# Tuning a minibinder against a flavodoxin-like domain

The target is a flavodoxin-like domain-containing protein.

Target sequence: MKTLLVLFSYHHKNTEKIANVFAKVLDAQVKTPLEINPENLREYDLVGFGSGIYSAQHHTSLFDLVDKLPPVTSRKAFIFSTSAIQGEAKVAKDHSLLREKLQSKGYLIVGEFSCKGFNTNSFLKYFGGMNKGRPNAEDLKHAEDFAQNLTHNI

Starting binder sequence: MDPIDRTLAKIKRMSIAELEKEIRVFRRAKRDKSRKIAKVERQLAELDPGDVERRHRLEERLYDLQQQMEVVAYFLEQAQEKLAKRRSGLN

Predicted starting complex, target first:
């Protein structure tokens, strides 16, 4: 199984930490949206797409790439994100545009993952003090379990 | 439970009067964050490409502001949805 992770991540690297766990479990290459020739995604049996959440959506660079993808059949994708806000309904909404765009290209969405992602030092002053940074070790373990389940179901 | 999750839980228990007050607070905070984000974006656009340290500081500030903005916008949305339910009698 040939797997690619398409990742956009800021300097704090919250989403990158999750992607690195996925890459290890799935034996995947990791590339940014700009590093990818859209025609070459057909080479992969599984493609993961991930970023932080901005204005209740993934980063626009993912949308720009997906819009350029050729139609596919029998190709699988999964979606991942990090966000300071979690919850089943919130995550479903955050992922909805990317999910729709991938499905319109013919991808089967075989899984979706999200976990908390925030920086402890300056970000949380507004919300009443310091919290430990996320993703943490437990979050990384959940990411590992998710990726292992993908290997069993595909 | 982290402070963000605690605030979301409080919103579910707020009265109409409390929700109206908090919506005003969240709107102001959202507007304030929007202005700060726009300022940092202009500073990044005008920055000399060779000034790596200032670029890193501004990018970190932008990321922090964007995350704070995402949270405040979500609080506002949840408070508005809850207020609408209470006014319609759906609790």
């Amino acid at each position: 199984m040939k797997t690619l992770l398409v990742l956009f991540s800021y300097h704090h690297k919250n989403t990158e930490k999750i992607a690195n766990v996925f890459a290890k479990v799935l034996d995947a290459q990791v590339k940014t949206p700009l590093e990818i020739n859209p025609e070459n995604l057909r080479e992969y049996d599984l493609v993961g797409f991930g970023s932080g959440i901005y204005s209740a959506q993934h980063h626009t660079s993912l949308f720009d790439l997906v819009d350029k993808l050729p139609p596919v059949t029998s190709r699988k994708a999964f979606i991942f994100s990090t966000s300071a806000i979690q919850g089943e309904a919130k995550v479903a909404k955050d992922h909805s545009l990317l999910r729709e765009k991938l499905q319109s290209k013919g991808y089967l969405i075989v899984g979706e993952f999200s976990c908390k992602g925030f920086n402890t030092n300056s970000f949380l002053k507004y919300f009443g003090g310091m919290n430990k940074g996320r993703p943490n070790a437990e979050d990384l373990k959940h990411a590992e379990d998710f990726a292992q389940n993908l290997t069993h179901n595909i | 439970m982290d402070p963000i999750d605690r605030t979301l839980a409080k919103i579910k228990r707020m009265s109409i009067a409390e929700l109206e007050k908090e919506i005003r607070v969240f709107r102001r905070a959202k507007r304030d964050k929007s202005r700060k984000i726009a300022k940092v974006e202009r500073q990044l656009a005008e920055l000399d490409p060779g000034d790596v340290e200032r670029r890193h500081r501004l990018e970190e500030r932008l990321y922090d502001l964007q995350q704070q903005m995402e949270v405040v916008a979500y609080f506002l949305e949840q408070a508005q949805e809850k207020l609408a339910k209470r006014r319609s009698g759906l609790n």

All structures here are computed models of the binder with its target, so every outcome is a prediction rather than a measurement.

## Step 1

The binder mutations p.Ile4Leu, in helix 1, and p.Gln66Trp, in helix 3, have a neutral predicted effect, and the starting design stays. Trp66 lies against target Tyr54 and Ser55, where glutamine only grazed Tyr54. Leu4, however, gives up isoleucine's contact with target Phe127. The binder also shifts, so gains and losses may cancel.

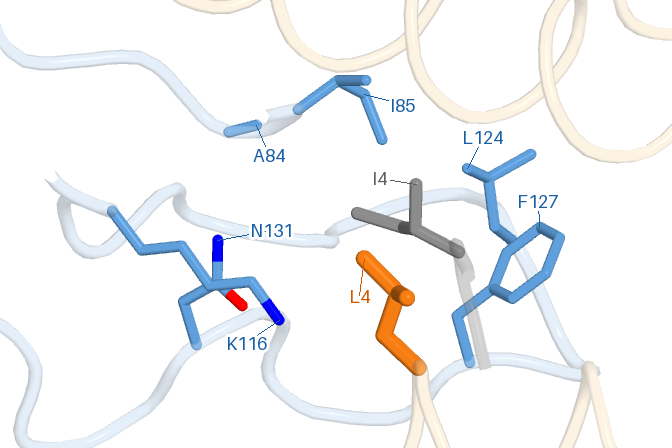
The p.Ile4Leu site with target Ile85, Lys116 and Phe127, showing the old side chain in gray, the new in orange and target residues in blue. Here and below, any dashes link polar atoms that lie close in one sampled model; the text goes by what most predictions agree on, which may be fewer bonds.

## Step 2

Pairing p.Gln66Asn with p.Val71Leu in helix 3 is also predicted to be neutral, and neither is kept. Asn66 hydrogen-bonds to target Tyr54, while Leu71 keeps target Ile85 and trades Phe127 for Phe123. The binder shifts and loses hydrogen bonds to target Ser122 and Ser55, perhaps offsetting the new one.

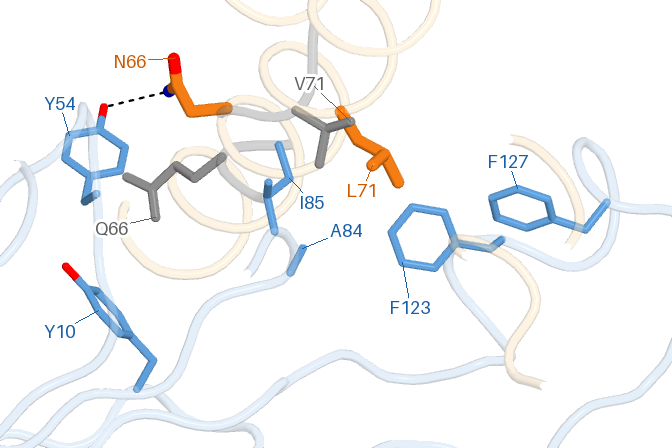
Mutations p.Val71Leu and p.Gln66Asn with target Tyr54, Ile85, Phe123 and Phe127.

## Step 3

With p.Tyr63Ile and p.Glu77Gln, both in helix 3, the predicted effect is neutral, leaving the starting design in place. Ile63 keeps target Tyr10 and exchanges His12 for Tyr54. Uncharged Gln77 loses the salt bridge to target Lys93. Either both changes matter little or one masks the other.

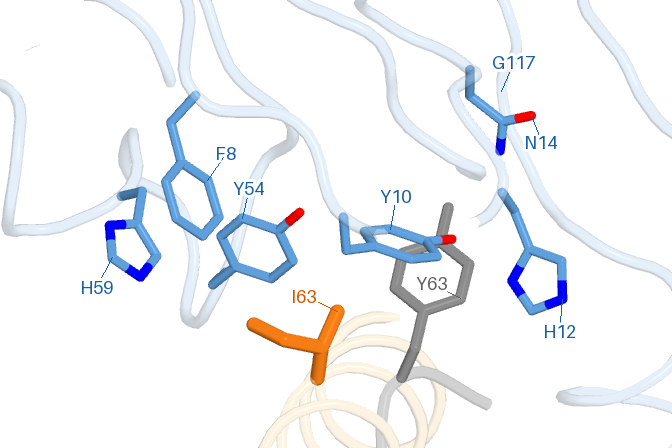
The p.Tyr63Ile site with target Tyr10, His12 and Tyr54.

## Step 4

The helix 3 pair p.Glu59Ser and p.Glu70Trp has a negative predicted effect and is dropped. The variant cannot be placed reliably, so only the old contacts offer clues. Glu59 merely brushed target His11, whereas Glu70 hydrogen-bonded to the backbone of target Ser55 and Ala56 and formed a salt bridge with Lys90. A bulky indole may fit that polar site poorly.

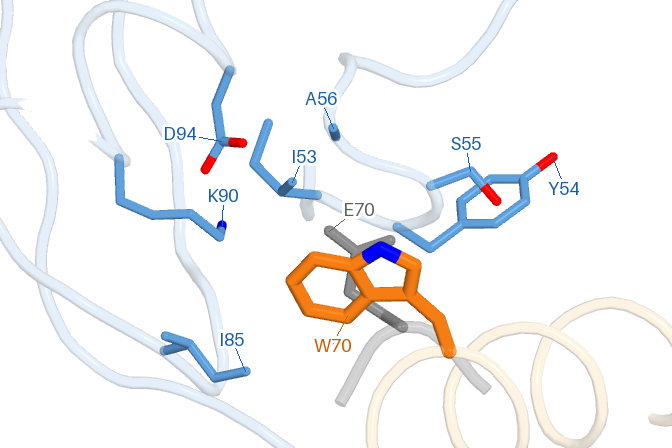
Mutation p.Glu70Trp with target Ser55, Ala56 and Lys90.

## Step 5

For p.Asp5Leu in helix 1 and p.Glu70Leu, the predicted effect is strongly negative, and both are discarded. No trustworthy model of the complex emerges. Leucine can reproduce neither Asp5's salt bridge to target Lys116 nor the polar bonds of binder Glu70, and either loss could be responsible.

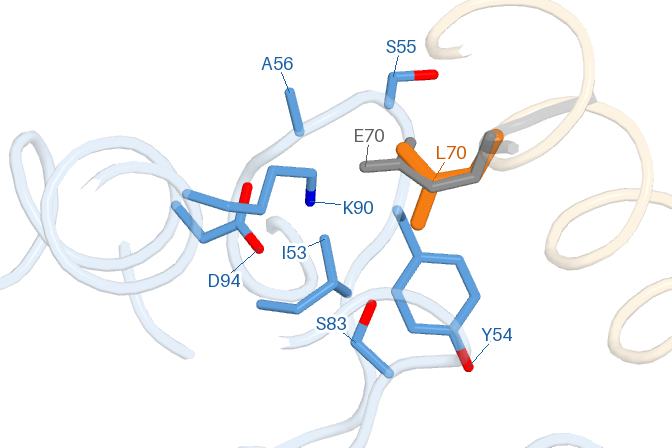
Mutation p.Glu70Leu with target Ala56, Lys90 and Asp94.

## Step 6

On its own, p.Tyr63Leu has a positive predicted effect, giving a new best design so far. Tyrosine touched target Tyr10 and His12, while leucine nestles among Phe8, Tyr10 and Tyr54. A compact hydrophobic side chain seems to suit this aromatic cluster. Isoleucine did not pick up target Phe8 in step 3, so branching may matter, although the second mutation there clouds the comparison.

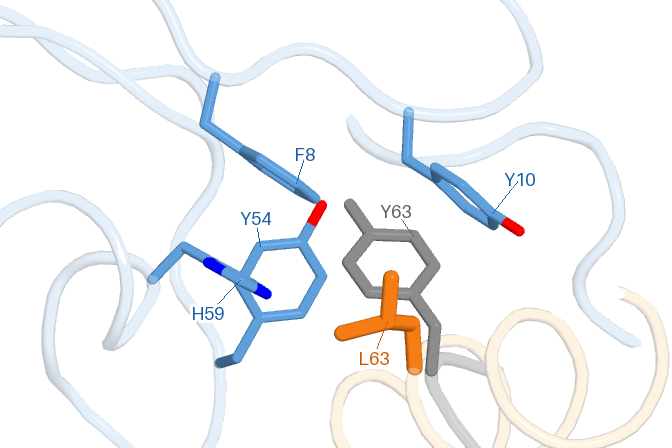
Mutation p.Tyr63Leu with target Phe8, Tyr10, Tyr54 and His59, the old binder overlaid on the new pose.

## Step 7

Adding p.Asp2His, in the N-terminal loop, and p.Phe75Trp, in helix 3, to the Leu63 design gives a negative predicted effect. Asp2's salt bridge to target Lys116 gives way to faint contacts with target Phe118 and Asn131. Trp75 rests on target Phe127 as phenylalanine did. The lost charge pair is a plausible cause, though not an isolated one, and neither mutation is kept.

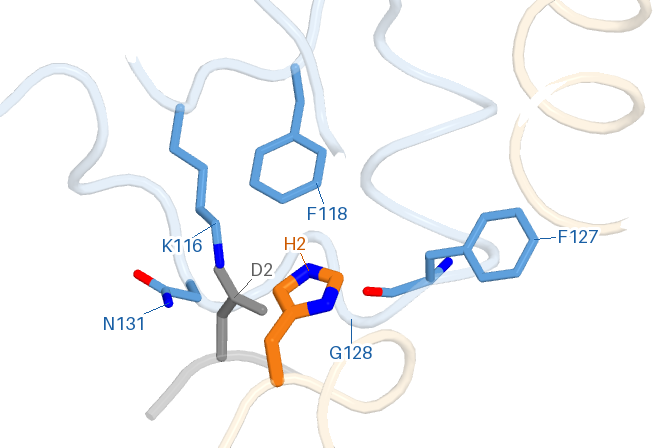
The p.Asp2His site with target Lys116, Phe118 and Asn131.

## Step 8

The predicted effect of p.Glu60Phe with p.Gln67Arg, both in helix 3, is negative, so the pair is dropped. Phe60 touches target Tyr10 and His11, as glutamate did. Arg67 stays against target Tyr54 and adds a hydrogen bond to it. These contacts do not explain the decline.

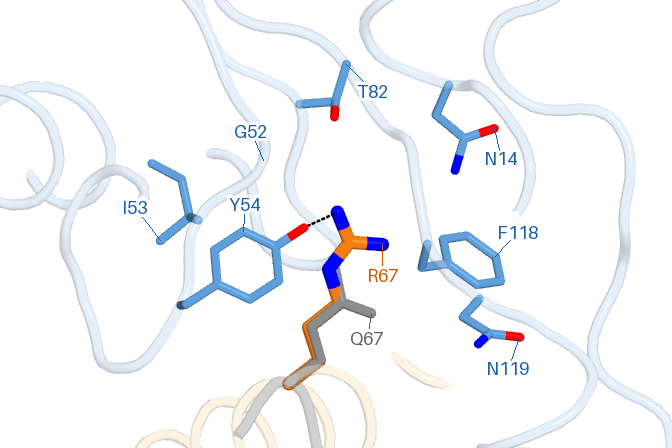
Mutation p.Gln67Arg with target Ile53, Tyr54 and Asn119.

## Step 9

Tried alone, p.Val71Leu has a negative predicted effect, and valine stays. Leu71 retains target Phe127 and adds Ile85, so the contacts offer no clear reason. The same mutation belonged to a neutral pair in step 2, suggesting that its effect depends on the surrounding sequence.

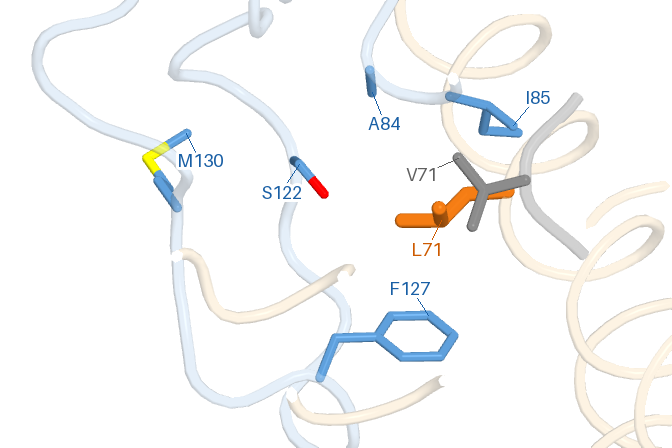
Mutation p.Val71Leu with target Ile85 and Phe127.

## Step 10

Next comes p.Gln66Gly, whose predicted effect is negative, and it is not kept. Gln66 lightly touched target Tyr54 and Ser55, and glycine only skims Ser55. Glycine's flexibility also tends to destabilize helices, which may matter more here than the small loss of contact.

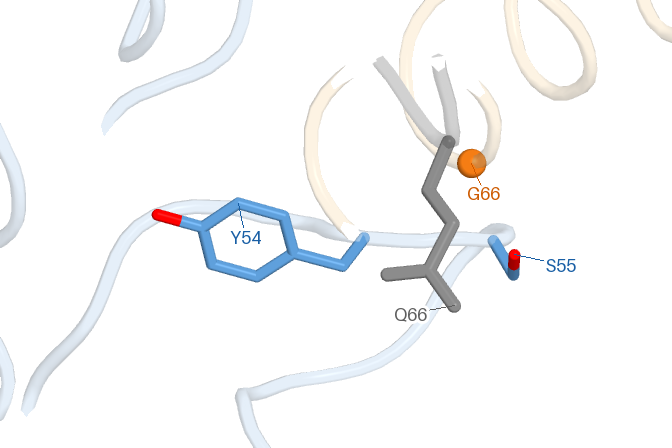
The p.Gln66Gly site with target Tyr54 and Ser55.

## Step 11

Together, p.Gln67Asn and p.Glu70Asn have a positive predicted effect and join Leu63 in the best design so far. Asn70 keeps the hydrogen bond to the backbone of target Ala56 and replaces the salt bridge to Lys90 with a hydrogen bond. It also removes a negative charge close to target Asp94, plausibly relieving repulsion.

The shorter Asn67 makes only glancing contacts, while the backbone of binder Gln66 gains a hydrogen bond to that of target Ser55. Since the mutations arrive together, neither can take sole credit.

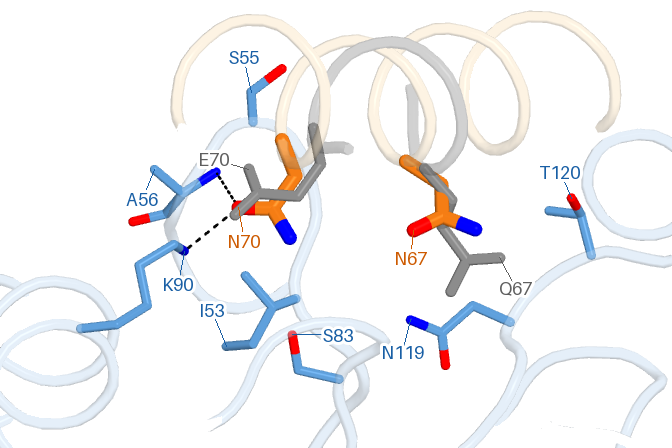
Mutations p.Glu70Asn and p.Gln67Asn with target Ser55, Ala56, Lys90 and Asn119.

## Step 12

Combining p.His56Tyr and p.Tyr74Leu in helix 3 has a strongly negative predicted effect, and both are rejected. The variant's position on the target is uncertain. Beforehand, His56 only grazed target Tyr10, while Tyr74 lay against target Ile85 and Lys90. Losing that broad ring may be costly, but harm from binder Tyr56 cannot be excluded.

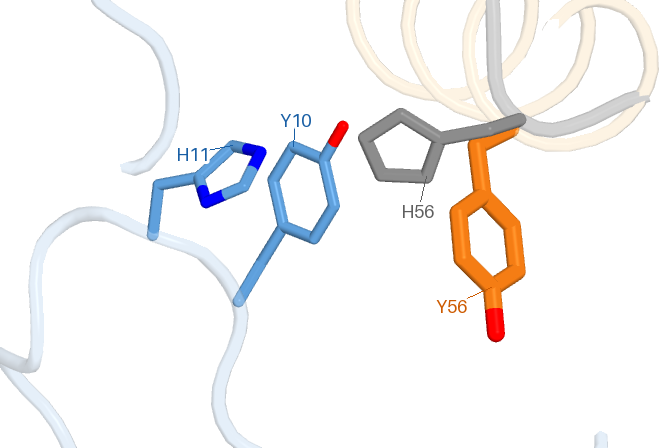
Mutation p.His56Tyr with target Tyr10 and His11, the variant overlaid on the earlier design's pose.

## Step 13

For p.Glu81Asp, farther along helix 3, the predicted effect is neutral, and glutamate remains. Neither side chain makes a lasting contact with the target, and the charge is unchanged, which probably explains the indifference.

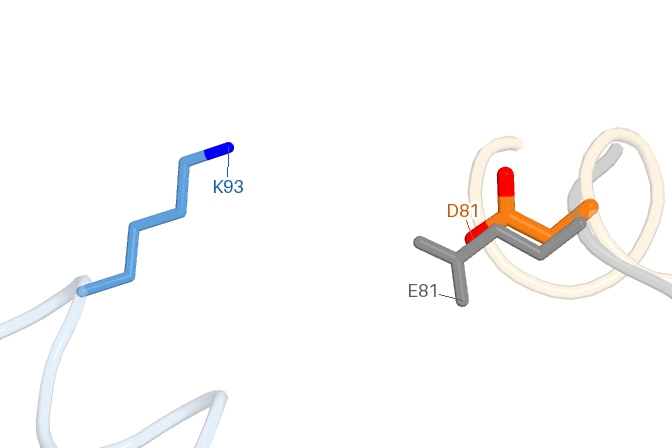
The p.Glu81Asp site with target Lys93.

## Step 14

With p.Gln66Met and the reversion p.Asn67Gln, the predicted effect is positive, and both enter the best design so far. Met66 preserves glutamine's contacts with target Tyr54 and Ser55, including the backbone hydrogen bond. Gln67 settles back against target Tyr54, and binder Asn70 gains a hydrogen bond to target Ser83. Methionine's flexible, nonpolar chain may suit the tyrosine ring, but the restored reach at position 67 could also contribute.

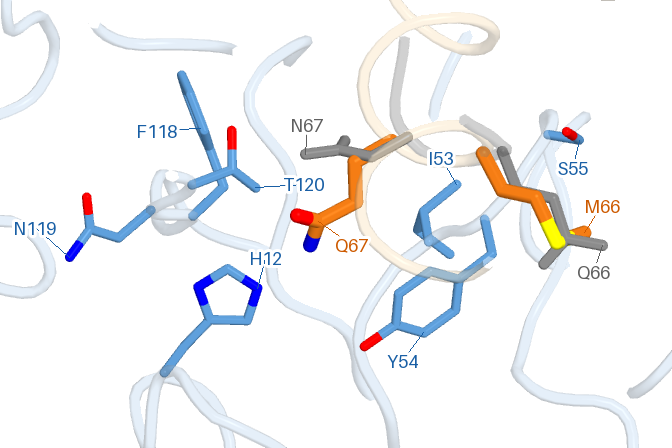
Mutations p.Asn67Gln and p.Gln66Met with target Ile53, Tyr54 and Ser55.

## Step 15

The pair p.Ile4Leu and p.Asn70Gln has a strongly negative predicted effect and is discarded. Gln70 leans on target Ile53 and loses the hydrogen bonds to Ala56, Ser83 and Lys90. Leu4 leaves target Phe127 and Met130 for Ala84, and binder Met66 loses its backbone bond to target Ser55. Because Leu4 was tolerated in the step 1 pair, glutamine's extra length is the likelier problem, though this remains an inference.

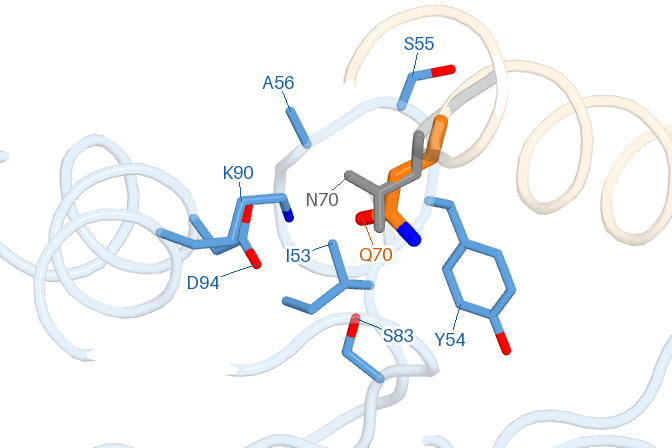
Mutation p.Asn70Gln with target Ile53, Ala56, Ser83 and Lys90.

## Step 16

Alone, p.His56Glu is neutral in its predicted effect and is not carried forward. Neither residue steadily engages the target. This tolerance hints that the trouble in step 12 came from binder position 74, although glutamate is no direct test of tyrosine.

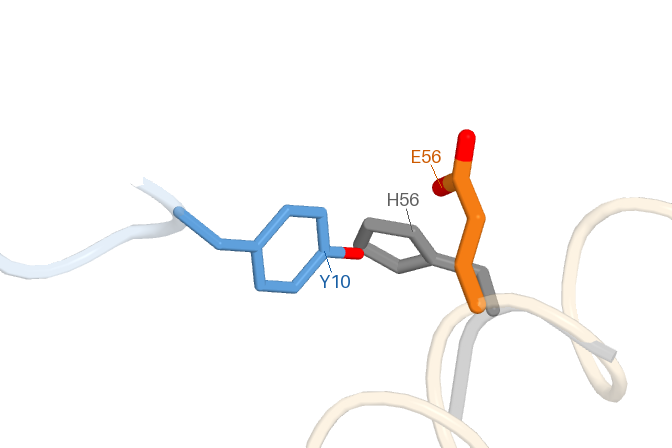
The p.His56Glu site with target Tyr10.

## Step 17

When p.Asp2Phe accompanies p.Asp64Thr in helix 3, the predicted effect is strongly negative, and neither is kept. Phe2 touches target Asn131 but cannot form the salt bridge to Lys116. Thr64 hydrogen-bonds to target Tyr10, where aspartate only brushed His11. As in step 7, a decline coincides with losing the acid at position 2, again alongside another mutation.

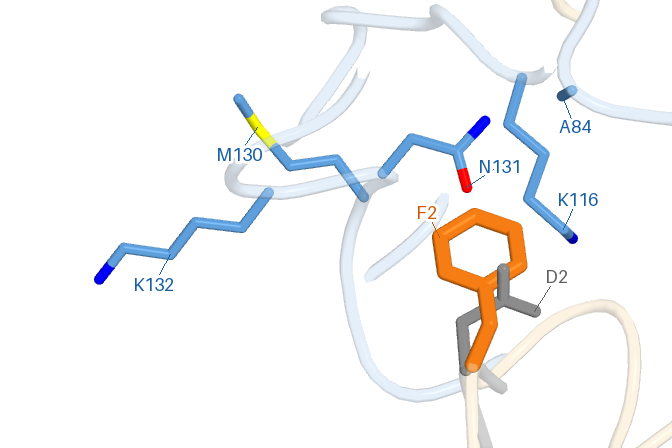
Mutation p.Asp2Phe with target Lys116 and Asn131.

## Step 18

Mutations p.Ile4Val and p.Ile37Tyr, the latter in helix 2, have a strongly negative predicted effect and are dropped. Val4 loses the packing against target Phe127 and Met130, perhaps because it is too short. Tyr37 makes no stable contact where isoleucine grazed target Ser55, and binder Asn70 loses its bond to target Ser83. Either mutation could be responsible.

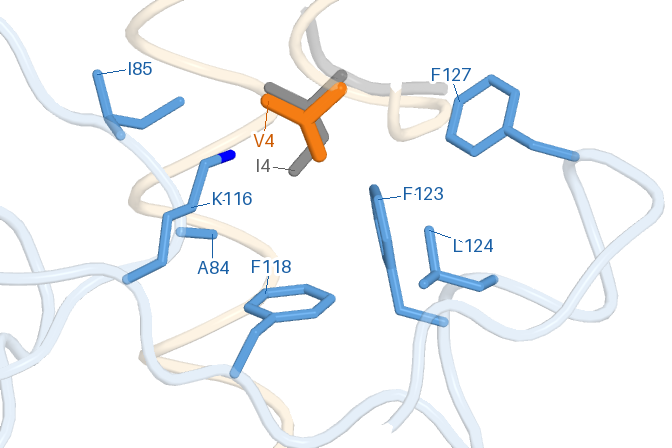
Mutation p.Ile4Val with target Ala84, Ile85, Lys116 and Phe127.

## The final design

The best design overall comes from step 14. It carries p.Tyr63Leu, p.Gln66Met and p.Glu70Asn, and its predicted improvement over the start is large.

Final binder sequence: MDPIDRTLAKIKRMSIAELEKEIRVFRRAKRDKSRKIAKVERQLAELDPGDVERRHRLEERLLDLMQQMNVVAYFLEQAQEKLAKRRSGLN

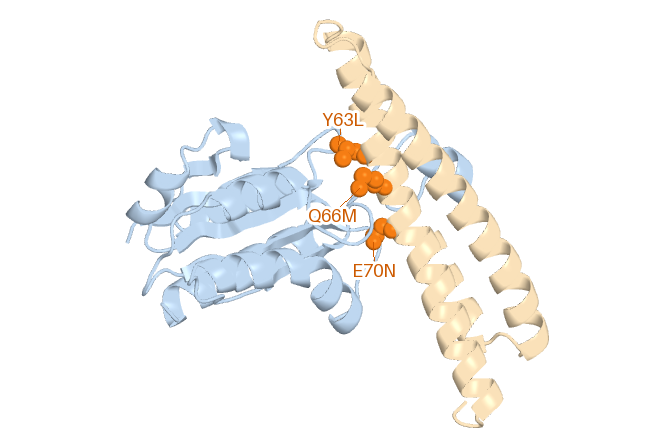
The final complex, with the target in pale blue, the binder in pale orange and side chains that differ from the start as orange spheres.

## What this target wants from a binder

The predictions favor an interface carried mainly by binder helix 3. Leucine at position 63, the only improvement isolated by a single mutation, fits among target Phe8, Tyr10, Tyr54 and His59. Binder Met66 and Gln67 also cover target Tyr54. Position 70 appears to prefer a short, neutral, polar side chain, with asparagine bonding to target Ser83, Lys90 and the Ala56 backbone.

Around this center, the favored design keeps its nonpolar packing: binder Val71 on target Ile85 and Phe123, binder Tyr74 on target Ile85 and Lys90, and binder Pro3 and Ile4 on target Phe127 and Met130. Acids meet the target's lysines, with binder Asp2 and Asp5 pairing with target Lys116, and binder Glu77 with target Lys93.

Single mutations argue against glycine at binder position 66 and leucine at 71. Paired mutations argue, less directly, against tryptophan, leucine or glutamine at 70, removing the acids at 2 and 5, shortening Ile4, losing the ring at 74, and combining Phe60 with Arg67. Overall, the predictions favor side chains matched to each site in shape, length and charge over those that simply add contacts.